# Substitutions in a minibinder for L-threonylcarbamoyladenylate synthase

The target is L-threonylcarbamoyladenylate synthase from Alphaproteobacteria.

Target sequence: MYWQPHHLQPWLAALQAGQLAAAPAEGVYGYVAPVSNAEALQRILDTKQRATTKGFIVLVQSPLQLDQFCPALPHSCVDAIRTYWQLGEPATTLILPALPSLSPMLTGGLGTIAIRQPQAHYMQEYLEAAGTPLVSTSLNVTGEPPALEASAIPAGVAALTLAKALSGEPSRILNPVTNEWLR

Starting binder sequence: MIKKPQFPPFTPEEKKEFKKFYKDFKKEEKKRFKKIIKKQPPGSRKLYYKRLKEKLAGMAYFLFRYKVEERRQ

All structures and binding effects described here are computed, not measured.

## Round 1

Could Y48W boost the binder's affinity for the target?

Prediction: No, binding likely stays level. In the binder's second helix, Y48 rests against target H121, while the larger tryptophan lies against target L87. Binder K55 also loses its hydrogen bond to the backbone of target Q119. The exchange appears to bring no net gain, so the starting design remains the reference, the best design so far.

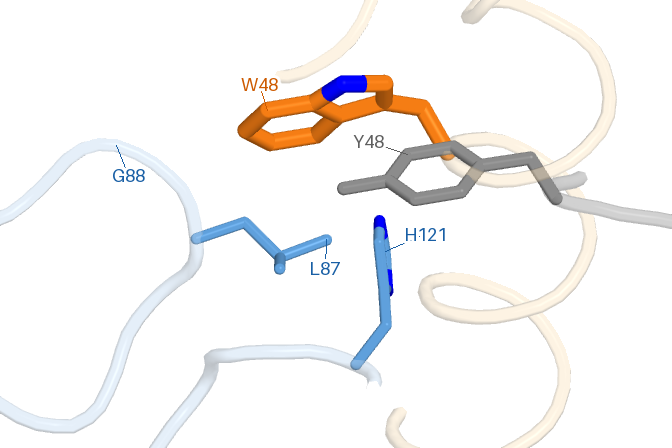
Y48W near target L87, G88 and H121, with the old side chain in gray, the new one in orange and target residues in blue. Here and below, any dashes link polar atoms that lie close in one sampled model; only those that persist from model to model count as bonds in the text.

## Round 2

Is F62W+L63K likely to strengthen binding?

Prediction: No, it probably weakens it greatly. In the reference's second helix, F62 nestles among target P63, L66, V78 and I81, and binder L63 leans on target R82. The variant cannot be placed reliably on the target. Tryptophan may crowd the hydrophobic patch, and lysine may be repelled by the arginine, but the two effects cannot be separated.

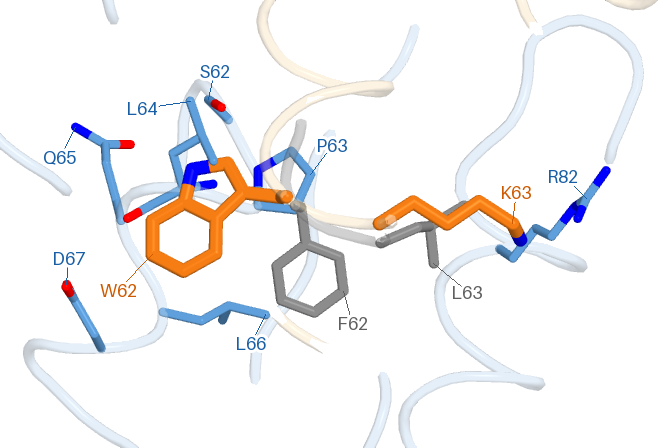
F62W+L63K laid onto the earlier design's pose, beside target S62 through D67 and R82.

## Round 3

Does E28Y+G58I retain, exceed or fall short of the reference's binding?

Prediction: It falls far short. E28, in the binder's first helix, forms a salt bridge with target R82, while G58, in its second, grazes target P63 and L64. No dependable binding position emerges for the variant. Tyrosine removes the negative charge, and isoleucine adds branched bulk where there was no side chain. Either could be responsible.

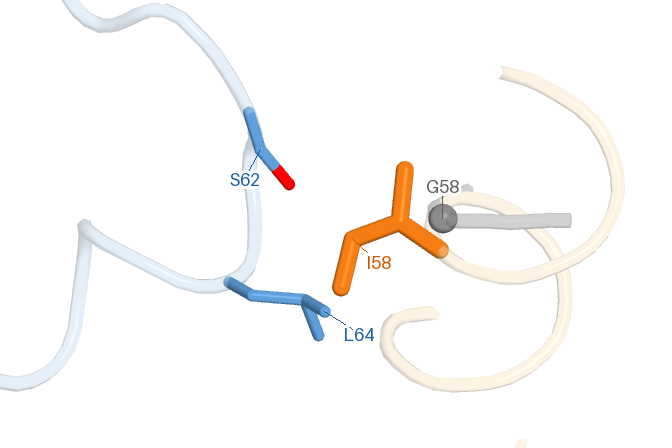
G58I laid onto the earlier design's pose, next to target S62 and L64.

## Round 4

Could Y48L raise affinity?

Prediction: No, binding is expected to hold steady. Leucine gives up the tyrosine's contact with target H121 and only brushes target L87. Since both tryptophan and leucine are tolerated, binder position 48 seems to contribute little in this reference, which keeps its tyrosine.

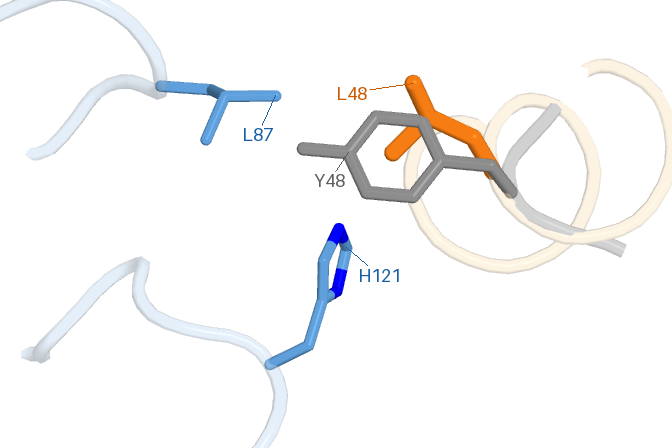
Y48L with target L87 and H121.

## Round 5

Is F62Y+E70D likely to tighten binding?

Prediction: No, it probably makes binding much weaker. Binder F62 occupies the hydrophobic patch around target L66 and V78, and E70, farther along the same binder helix, hydrogen-bonds to target H75. The variant's placement is too uncertain to assign contacts. Burying tyrosine's hydroxyl may be costly, and the shorter aspartate may not reach the histidine, though neither substitution is tested alone.

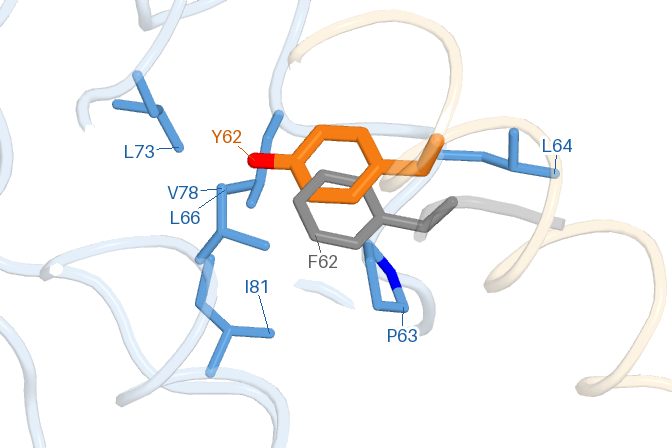
F62Y among target P63, L64, L66, L73, V78 and I81.

## Round 6

Does Y66L match, exceed or fall short of the reference?

Prediction: It falls short by a wide margin. Y66, in the binder's second helix, lies against target L73 and V78 and hydrogen-bonds to the L73 backbone. With leucine, the binder has no trustworthy pose. This site may prefer a flat ring with some polarity to a branched hydrocarbon, although the result does not show which feature of tyrosine matters.

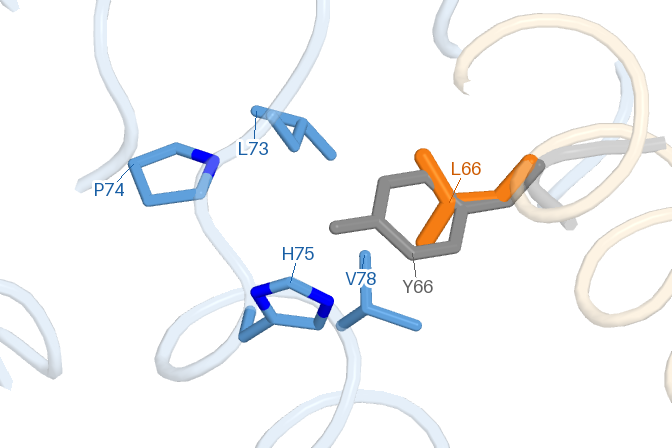
Y66L laid onto the earlier design's pose, near target L73, P74, H75 and V78.

## Round 7

Could I2M+R51Y improve affinity?

Prediction: No, binding likely stays about the same. I2, in the binder's opening loop, contacts target V35, Q68 and F69, whereas methionine only skims Q68. In the binder's second helix, Y51 keeps the arginine's contact with target H121 but loses the salt bridge to target E125. New packing of binder L47 on target H121 and binder Y48 on target L87 may compensate. The starting design is still the reference.

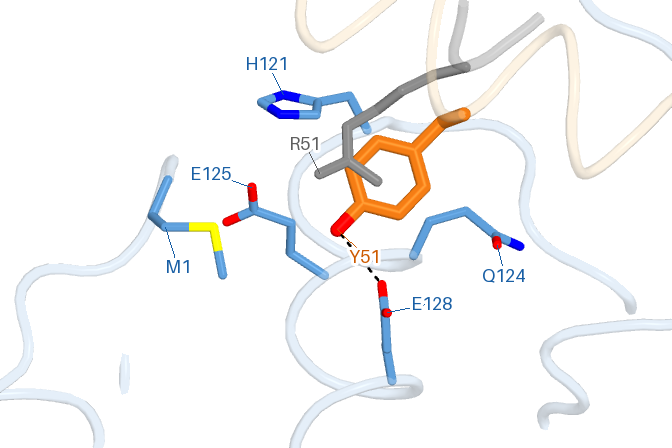
R51Y with target M1, H121, Q124, E125 and E128.

## Round 8

Is S44R+Y66H likely to strengthen binding?

Prediction: Yes, likely. In the binder's second helix, S44 has no consistent partner, and arginine just reaches target Y2. Binder H66 keeps a ring against target V78 but loses the tyrosine's packing and hydrogen bond with target L73, so that bond appears dispensable.

Elsewhere, binder I2 and P5 gain contact with target P71, while binder M59 leaves target R82 and binder R32 comes close to that like charge. These mixed changes do not clearly explain the gain, and neither substitution can take sole credit. Both enter the new reference.

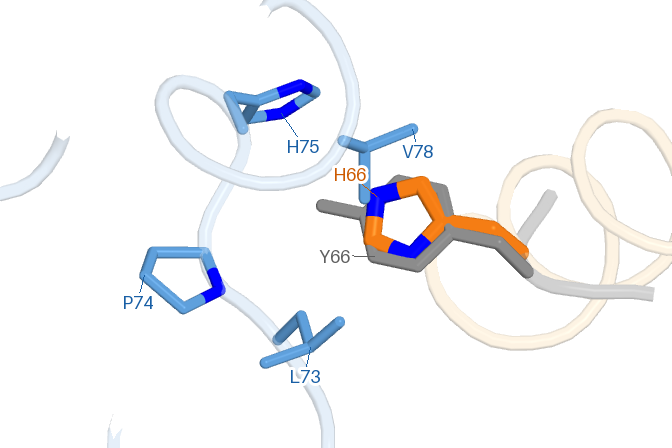
Y66H beside target L73, P74, H75 and V78.

## Round 9

Does L63R+E70Y retain, exceed or fall short of the new reference's binding?

Prediction: It falls far short. In the reference, binder L63 sits against target R82 and binder E70 lightly touches target H75. The variant finds no reliable pose. As in round 2, a positive charge at binder position 63 may repel the target arginine, but each time a second substitution clouds the cause.

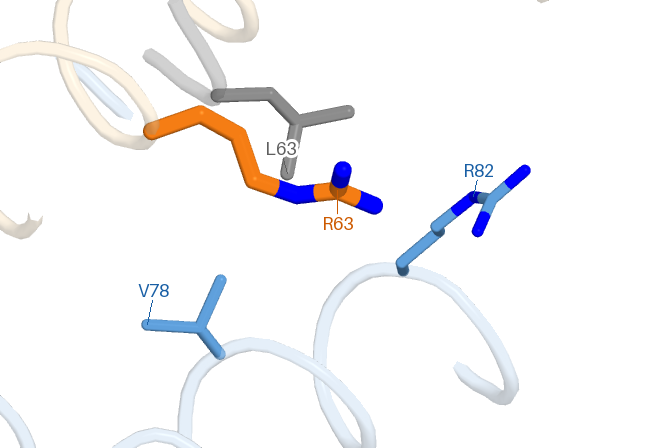
L63R near target V78 and R82.

## Round 10

Could R32K boost affinity?

Prediction: No, binding likely stays level. R32, in the binder's first helix, packs against and hydrogen-bonds to target Q86, but lies near the positive target R82. Lysine keeps the hydrogen bond without that close approach. Meanwhile, target R82 loses its packing with binder F25 and its salt bridge with binder E29. The effects may cancel, and the reference keeps R32.

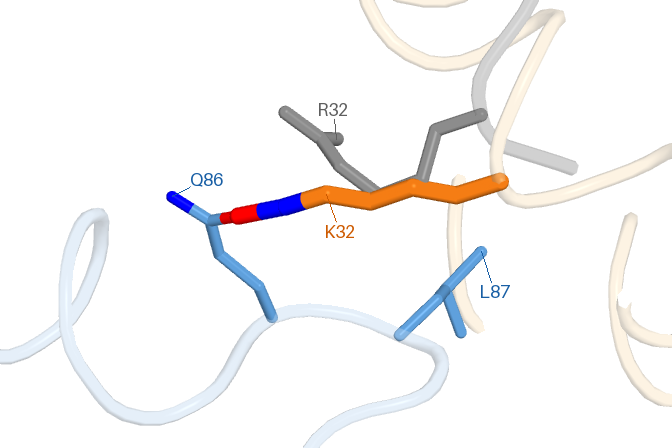
R32K with target Q86 and L87.

## Round 11

Is K55R likely to make binding stronger?

Prediction: Yes, it probably does. K55, in the binder's second helix, hydrogen-bonds to target Q119, including its backbone, and rests on target Q124. Arginine instead bonds to the backbones of target W85 and P118 and lies against target L87 and Q117. Its broad guanidinium group can donate hydrogen bonds in several directions, which plausibly lets it bridge these two stretches of the target.

Binder E28 also gains a salt bridge with target R82, binder Y48 a hydrogen bond to target H121, and binder M59 contact with target W85. Binder R32 no longer crowds target R82, though the opening loop lets go of target P71. K55R joins the reference.

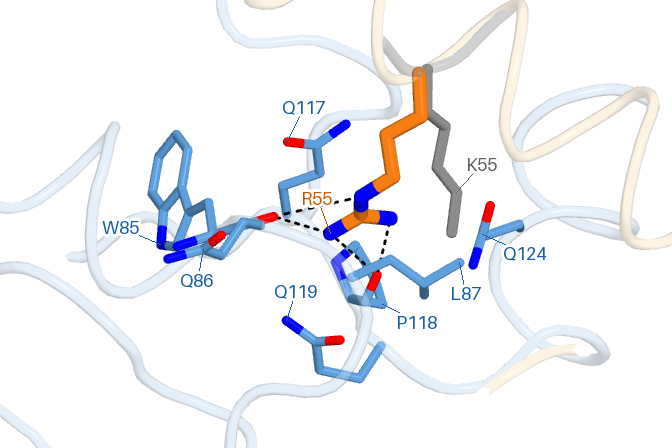
K55R among target W85, Q86, L87, Q117, P118, Q119 and Q124.

## Round 12

Does K4G+E29Q equal, exceed or trail the reference?

Prediction: It exceeds it. K4, in the binder's opening loop, has no lasting contact, while glycine lightly touches target D67, C70 and L99. In the binder's first helix, Q29 turns the glutamate's faint contact with target Q86 into a hydrogen bond. Binder P5 settles on target P71 and A72, and binder R32 on target L87, although binder Y48 loses its bond to target H121.

Glycine may let the loop bend closer, and glutamine can both donate and accept hydrogen bonds, but their separate contributions are unknown. Both are carried forward.

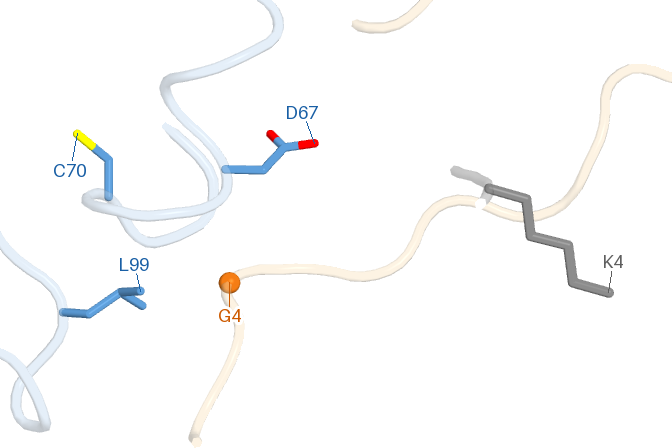
K4G near target D67, C70 and L99, with the old binder laid onto the new pose.

## Round 13

Could G58N increase affinity?

Prediction: No, binding is expected to change little. Binder G58 only grazes target S62, P63 and L64, whereas asparagine makes fuller contact with S62 and L64. There seems to be room for a small polar side chain, but the added packing may merely repay the cost of shedding water. The reference keeps glycine.

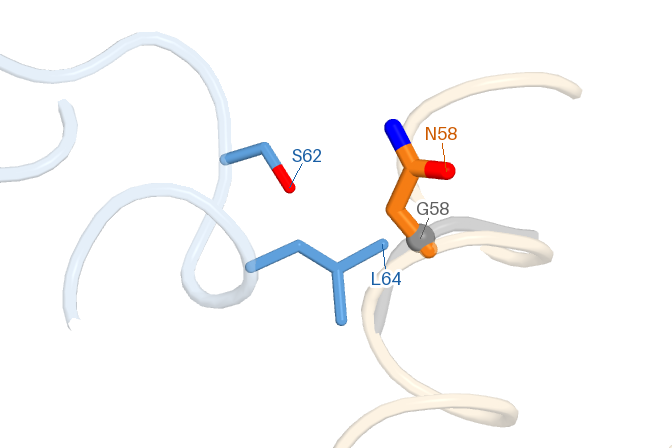
G58N beside target S62 and L64.

## Round 14

Is L47K likely to strengthen binding?

Prediction: No, it is probably neutral. At this position in the binder's second helix, leucine and lysine both lie against target M1. Lysine's hydrocarbon stem can presumably stand in for leucine, while its charged tip gains no salt bridge to the target. The substitution is not kept.

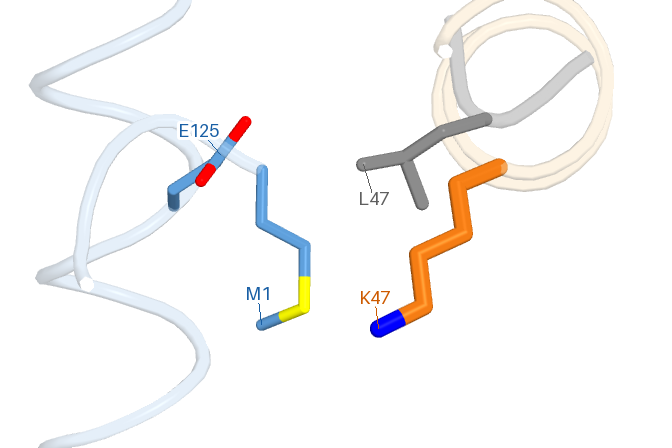
L47K with target M1 and E125.

## Round 15

Does R32L retain, exceed or fall short of the reference's binding?

Prediction: It falls short. Binder R32 now packs against target Q86 and L87, hydrogen-bonds to the L87 backbone and forms a salt bridge with target E89. Leucine keeps only the L87 packing. Binder L52 gains contact with target L87, but binder F62 parts from target L64 and binder R65 loses its salt bridge to target D67. Given lysine's earlier tolerance, this target loop seems to favor a long, positive hydrogen-bond donor. R32 stays.

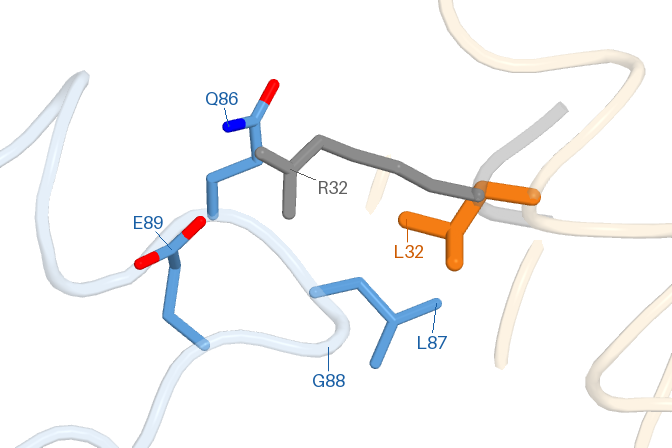
R32L against target Q86, L87, G88 and E89.

## Round 16

Could K3G+R55Q boost affinity?

Prediction: No, it likely reduces binding. In the binder's loop, glycine drops K3's faint contact with target L99. Binder Q55 abandons the backbones of target W85 and P118, instead bonding to target Q119 and resting on target Q124, much as lysine did. Binder P5 and Q29 lose their contacts, while binder Y48, R51 and E70 gain some packing. Round 11 points to the lost arginine as the likelier cause, though K3G may contribute. Neither is kept.

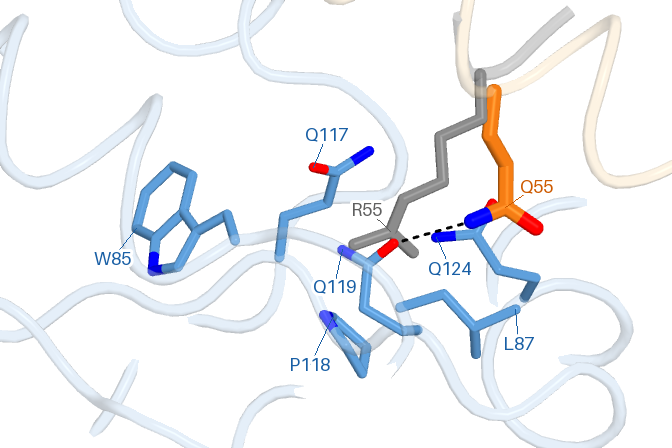
R55Q among target W85, L87, Q117, P118, Q119 and Q124.

## Round 17

Is F7Y+P8S likely to improve binding?

Prediction: No, it is probably neutral. In the binder's opening loop, F7 only brushes target D67, and tyrosine makes no consistent contact. Neither proline nor serine at binder position 8 engages the target steadily, and binder P5 loses contact with target A72. Both substituted positions appear peripheral, and the reference stands.

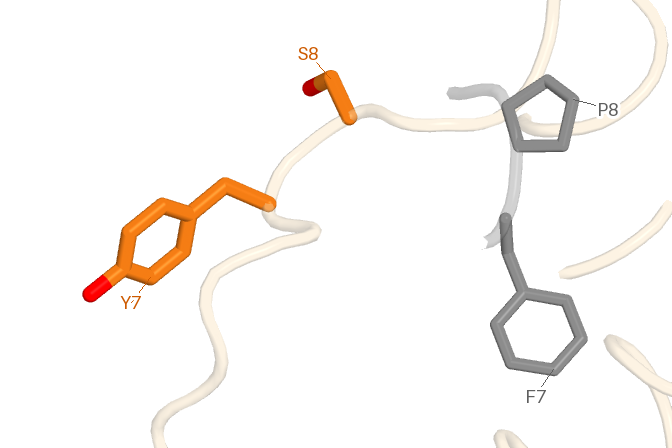
F7Y+P8S with the old binder laid onto the new pose and no target residue close enough to draw.

## What does this target want from a binder?

The best design is the one from round 12, carrying K4G+E29Q+S44R+K55R+Y66H. It is predicted to bind far better than the start, and its interface is modelled with confidence.

Final sequence: MIKGPQFPPFTPEEKKEFKKFYKDFKKEQKKRFKKIIKKQPPGRRKLYYKRLKERLAGMAYFLFRHKVEERRQ

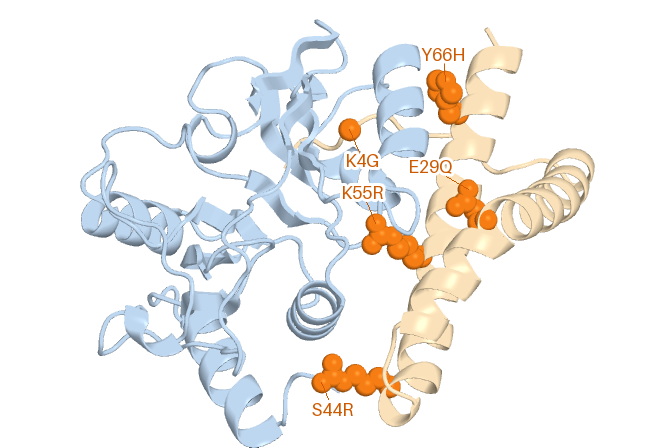
The final complex, with the target in pale blue, the binder in pale orange and side chains that differ from the start as orange spheres.

The predictions favor a hydrophobic center on the binder's second helix. Binder F62 covers target P63, L64, L66, V78 and I81, supported by binder M59, Y61 and L63. Binder position 66 appears to need a polar ring, histidine or tyrosine, against target V78.

Around that center, they favor long hydrogen-bond donors. The clearest case is arginine at binder position 55, reaching the backbones of target W85 and P118. Binder R32 and Q29 engage the target loop from Q86 to E89, while binder F33, I36 and L56 cluster on target L87. Binder R51 pairs with target E125 and E128, and binder R65 with target D67. Binder R44 ends up bonded to target Y2, although it, like G4, Q29 and H66, is favored only as part of a pair.

The predictions argue against leucine at binder positions 32 and 66. With less certainty, because the substitutions come paired, they also discourage enlarging binder F62, placing a positive charge at 63, replacing R55 with glutamine, altering E70, or combining E28Y with G58I. The substitutions tried at binder positions 2, 7, 8, 47, 48 and 51 leave predicted binding about level.